The target was a zinc-ribbon domain-containing protein, or possibly one domain of it. Its binding site was an extended surface of helices, strands and loops, where nonpolar patches lay among charged side chains.

Target sequence: MIDKYLYYSTGSIKKINPDWVVEQLANEGYTMLSTYESINKPFKFICPNGHKNKITLNNWNQSKRCSMCSHNNVYRNDGAKSFFEKFGYTIIEGEYKNNRSPMKYVCSKGHINTVTLSALKHYNSTCPYCKGTRTSIEDVRKFLSDRGCELLRPLIDFKQEYKVVYKNAKGEIKEKYWRTIKTTKKL

The starting binder was a 64-residue miniprotein with two helices: SEIEEAIREIERRMQQWRRRLRRVQQHPPSSASERRAQRRFRRFAQRRLRHYSRVLANLRAQLQ

Binder helix 1 ran from target Ile92 past Thr31 to Ile46, and helix 2 returned from target Thr35 past Val22 to Val106. All structures and effects on binding were computed rather than measured. Each candidate introduced substitutions into the working design, the best binder up to that point.

The first candidate, p.Arg13Ile + p.Leu59Asn, scored far below the starting design. In helix 1, Arg13 had formed a salt bridge with target Glu85 and a hydrogen bond to the Ile91 backbone, while Leu59 in helix 2 had covered target Val106 and Gly110. No reliable pose emerged. Placing a polar amide against that nonpolar patch may have contributed.

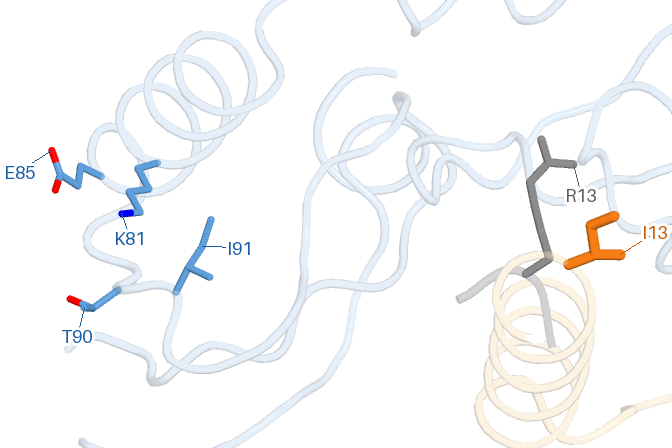
The p.Arg13Ile substitution, with the old side chain in gray, the new in orange, and target Lys81, Glu85, Thr90 and Ile91 in blue. Only one of the repeated predictions is pictured each time, with dashes for its possible hydrogen bonds; the description keeps to bonds found in a majority of the models.

The pair p.Arg20Asn + p.Gln62Asn was predicted to destabilize the complex. Arg20 in helix 1 had hydrogen-bonded to target Thr31 and the backbones of Ala26 and Tyr30, and Gln62, near the binder's end, to the target Gly110 backbone. Both asparagines only grazed the surface, probably because they were too short.

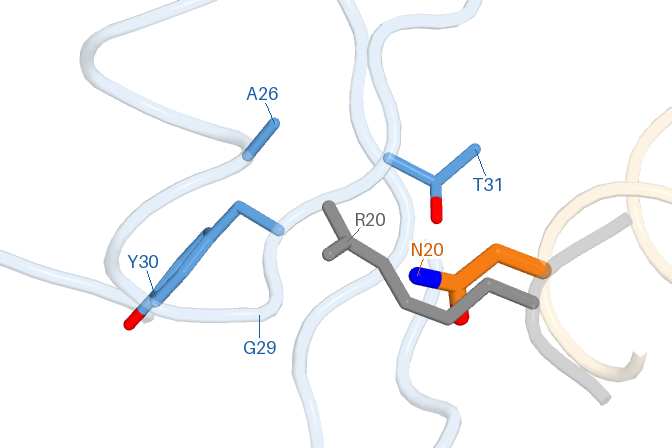
Binder p.Arg20Asn beside target Ala26, Gly29, Tyr30 and Thr31.

Strong destabilization was predicted for p.Glu2Ser + p.Asn58Asp. Binder Glu2 had paired with target Lys104, and binder Asn58 had hydrogen-bonded to the target Ser108 backbone. Serine lacks the charge and aspartate the donor group, so either change could have mattered, but the new pose was too uncertain to interpret.

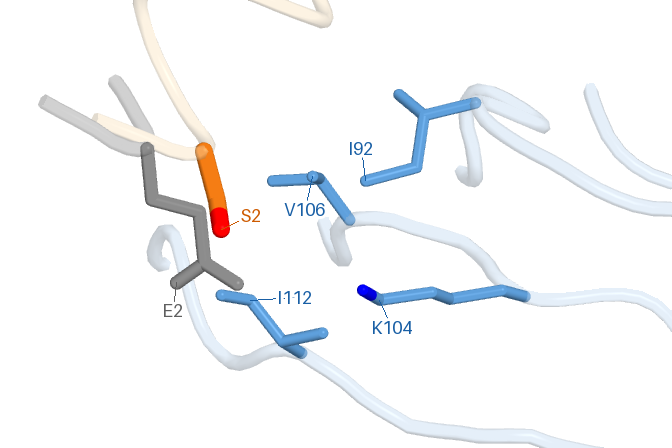
Binder p.Glu2Ser near target Ile92, Lys104, Val106 and Ile112.

With p.Arg23Gln + p.His27Tyr, predicted stability was essentially unchanged, and the starting design was kept. Gln23 in helix 1 still rested on target Ile46, and Tyr27 in the binder loop lay against target Leu33, Ile46 and Lys52, as histidine had.

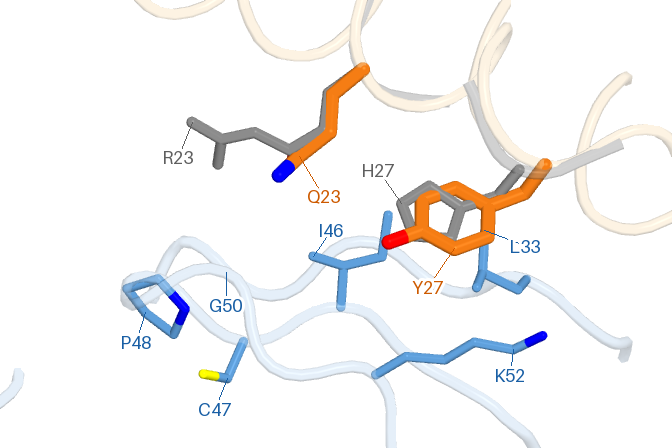
Binder p.Arg23Gln + p.His27Tyr facing target Leu33, Ile46 and Lys52.

The candidate p.Arg36Ser + p.His51Leu scored below the working design. In helix 2, it removed the arginine that had paired with target Glu37 and the ring that had lain on target Gly88 and Ser108. Without a dependable pose, the contacts could not explain the decline.

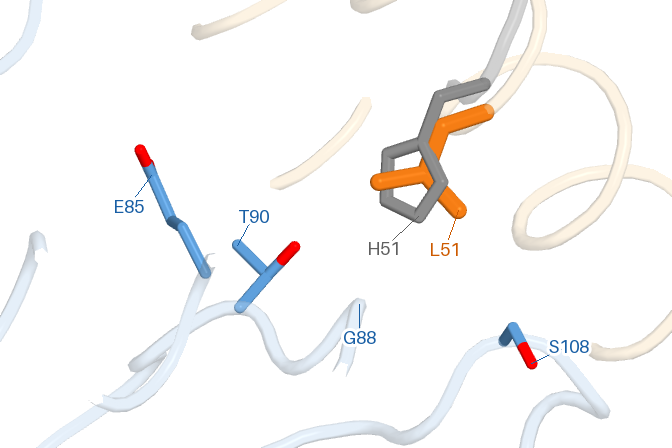
Binder p.His51Leu among target Glu85, Gly88, Thr90 and Ser108.

Next, p.Glu9Ala + p.Phe44Val scored level with the working design and was set aside. Ala9 in helix 1 retained contact with target Ile92. In helix 2, Val44 kept target Val22 and Glu23 while exchanging Ala26 for Asp19, suggesting that a smaller nonpolar group sufficed.

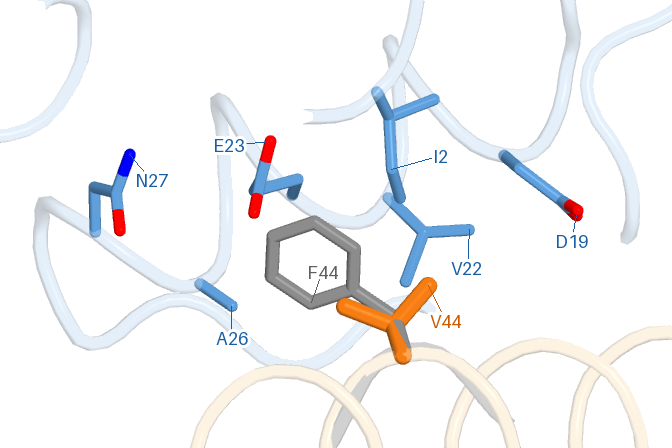
Binder p.Phe44Val opposite target Asp19, Val22, Glu23 and Ala26.

The substitutions p.Arg20Gln + p.Ser33Asn were predicted to be neutral and were not retained. Binder Gln20 lost arginine's bonds to the target backbone but, unlike asparagine, still hydrogen-bonded to target Thr31. At the start of helix 2, Asn33 preserved the bonds to target Thr35 and added one to Glu37, possibly compensating.

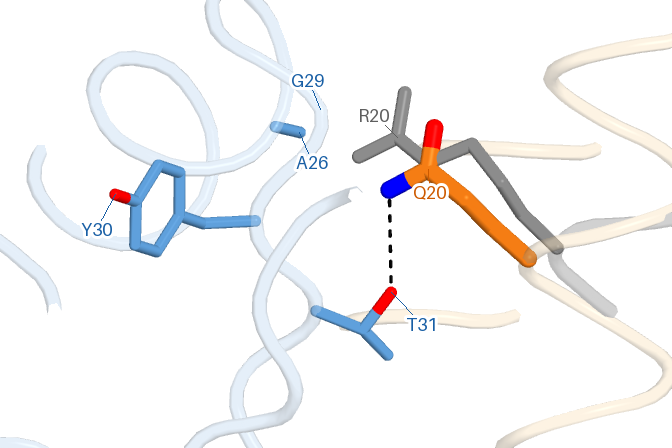
Binder p.Arg20Gln with target Ala26, Gly29, Tyr30 and Thr31.

Combining p.Ala37Tyr + p.Phe44Ser was predicted to destabilize the complex. Ala37 in helix 2 had sat against target Leu33, Ser34 and Thr35, whereas tyrosine met Val22 instead. Binder Ser44 made no lasting contact, and binder Arg20 lost its bonds to target Tyr30 and Thr31. Excess bulk at 37, lost nonpolar packing at 44, or both may have shifted the binder.

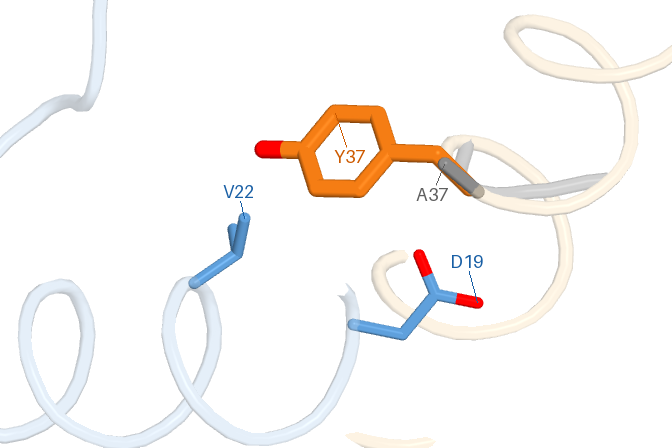
Binder p.Ala37Tyr near target Asp19 and Val22, with the old binder superposed on the new pose.

Little predicted change followed p.Arg13Leu + p.Arg43Lys, which was not adopted. Binder Leu13 merely brushed target Thr90, giving up the Glu85 salt bridge, and Lys43 in helix 2 did not maintain the bridge to target Asp19. Neither bridge appeared essential, although relieving repulsion from target Lys81 may have offset the losses.

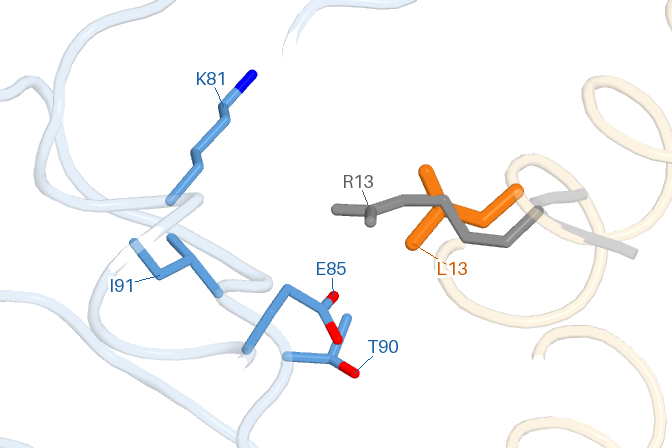
Binder p.Arg13Leu beside target Lys81, Glu85, Thr90 and Ile91.

The pair p.His27Tyr + p.Ala37Thr scored far above the starting design and became the working design. Binder Tyr27 kept histidine's partners. Binder Thr37 hydrogen-bonded to target Thr35 and packed against Val22, Met32 and Ser34, while binder Ser33 made new contacts with target Thr35. Threonine's compact combination of hydroxyl and methyl groups plausibly suited this target loop. Tyr27 had earlier appeared in a neutral pair, but neither substitution was tested alone.

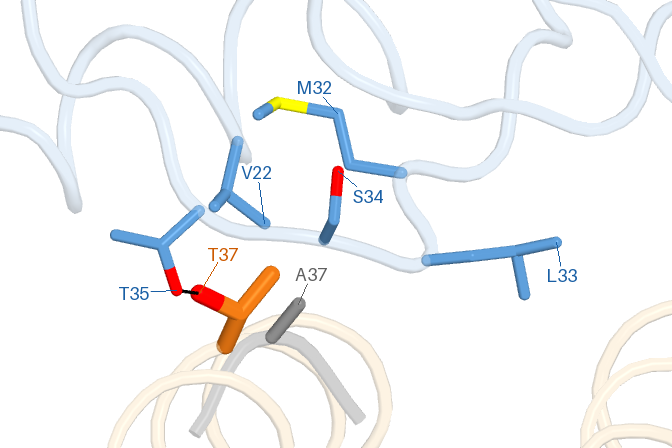
Binder p.Ala37Thr with target Val22, Met32, Leu33, Ser34 and Thr35.

On this background, p.Arg20Glu + p.Glu34Leu was predicted to destabilize the complex severely. Glutamate cannot donate the hydrogen bonds that binder Arg20 had made to the target backbone, and leucine cannot replace the salt bridge from Glu34 in helix 2 to target Lys44. Both explanations remained tentative because the binder could not be placed reliably.

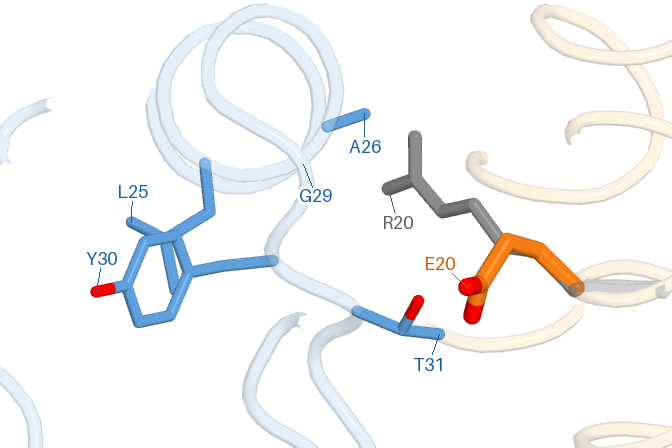
Binder p.Arg20Glu superposed on the earlier pose, near target Ala26, Gly29, Tyr30 and Thr31.

The candidate p.Ser33Asn + p.His51Leu roughly matched the working design, which stayed in place. Binder Asn33 still touched target Thr35, and binder Leu51 kept the packing against target Gly88 and Ser108, though each lost a hydrogen bond. Binder Arg20 also lost its hydrogen bonds, suggesting that they were dispensable in this context.

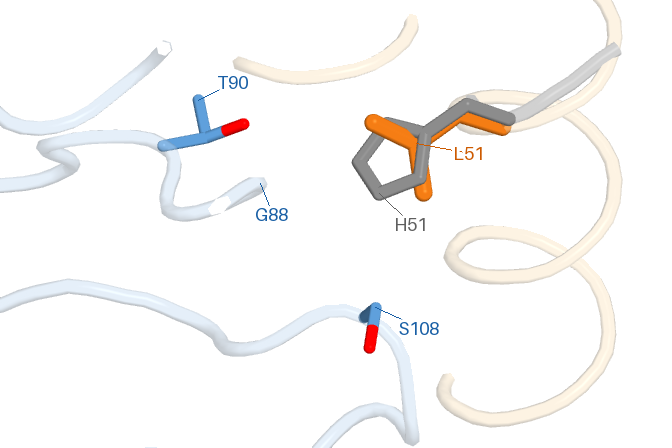
Binder p.His51Leu next to target Gly88, Thr90 and Ser108.

No appreciable effect was predicted for p.Pro29Ala + p.Phe44Ile, and it was dropped. Binder loop position 29 had no persistent target contact before or after. Binder Ile44 kept target Glu23 and Ala26 and traded Asn27 for Val22, again suggesting that a ring was unnecessary.

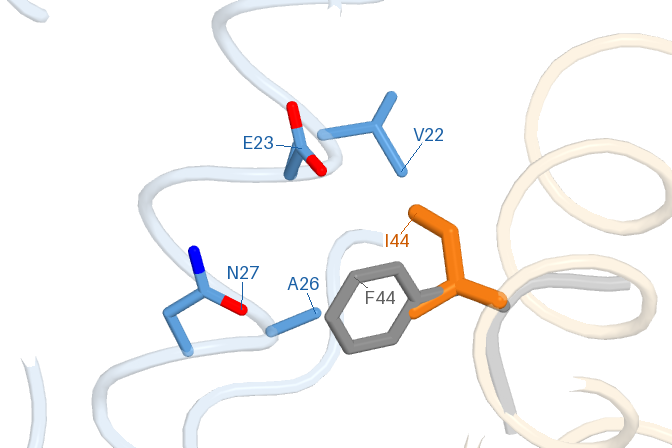
Binder p.Phe44Ile opposite target Val22, Glu23, Ala26 and Asn27.

The substitutions p.Glu34Asp + p.Arg54Ala were predicted to stabilize the complex and were carried forward. Binder Asp34 gave up the salt bridge to target Lys44 but hydrogen-bonded to the backbone and side chain of Thr35, while binder Gln38 gained packing against target Leu33. The shorter acid may have fitted the loop more closely. Position 54 in helix 2 had no steady target partner in either form, but an indirect contribution remained possible.

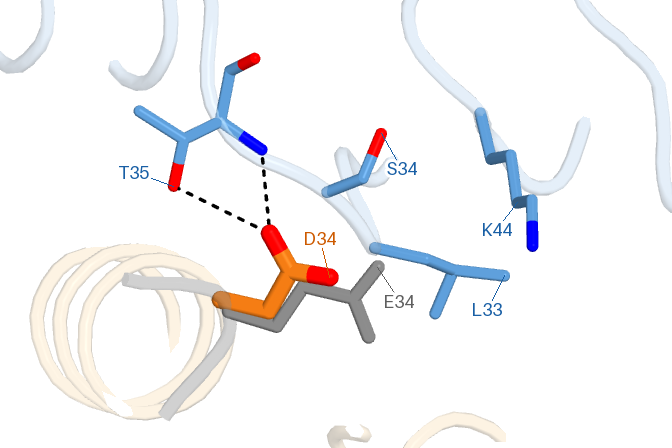
Binder p.Glu34Asp beside target Leu33, Ser34, Thr35 and Lys44.

Against the updated working design, p.Arg23Gln + p.Val55Ala scored about the same and was not kept. Binder Gln23 maintained contact with target Ile46. Ala55 in helix 2 lost target Val106 but gained a hydrogen bond between its backbone and that of target Ser108, perhaps an even exchange.

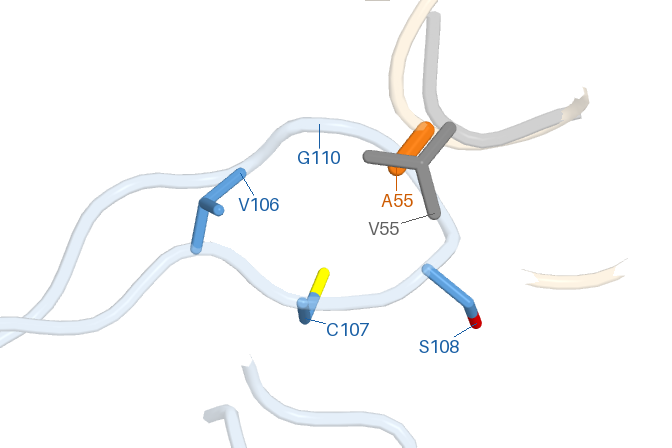
Binder p.Val55Ala near target Val106, Cys107, Ser108 and Gly110.

The best design overall carried p.His27Tyr + p.Glu34Asp + p.Ala37Thr + p.Arg54Ala. It scored far above the start, and its interface was predicted with confidence.

Final sequence: SEIEEAIREIERRMQQWRRRLRRVQQYPPSSASDRRTQRRFRRFAQRRLRHYSAVLANLRAQLQ

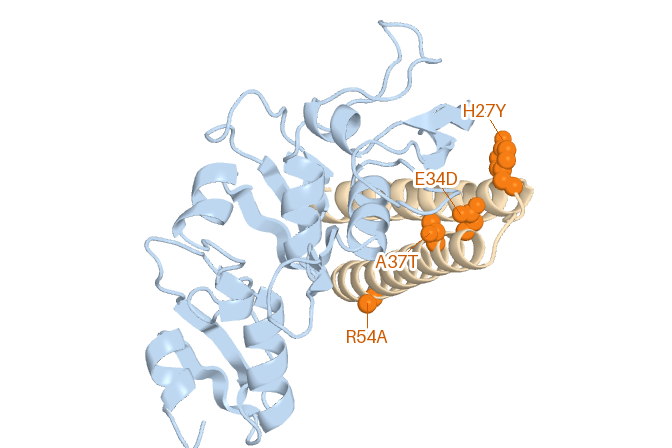
The final complex, with the target in pale blue, the binder in pale orange and the substituted side chains as orange spheres.

Overall, the predictions favored compact hydrogen-bonding side chains against the target loop from Met32 to Thr35. Both gains included one, Thr37 alongside Tyr27 and Asp34 alongside Ala54, although individual contributions were unresolved. Elsewhere on the binder, they favored a long hydrogen-bond donor, arginine or glutamine, at 20 and a nonpolar residue, phenylalanine, valine or isoleucine, at 44. An aromatic ring at 27 covered target Leu33 and Ile46, while binder Glu2, Ile10, Asn58, Leu59 and Gln62 held the region around target Val106. Binder positions 23, 33, 43 and 55 tolerated the changes tried. With the caveat that all were tested in pairs, the predictions disfavored asparagine or glutamate at 20, a bulky residue at 37, small polar residues at 44 or 59, and the substitutions that removed charge, donors or reach at 2, 34, 36, 58 and 62.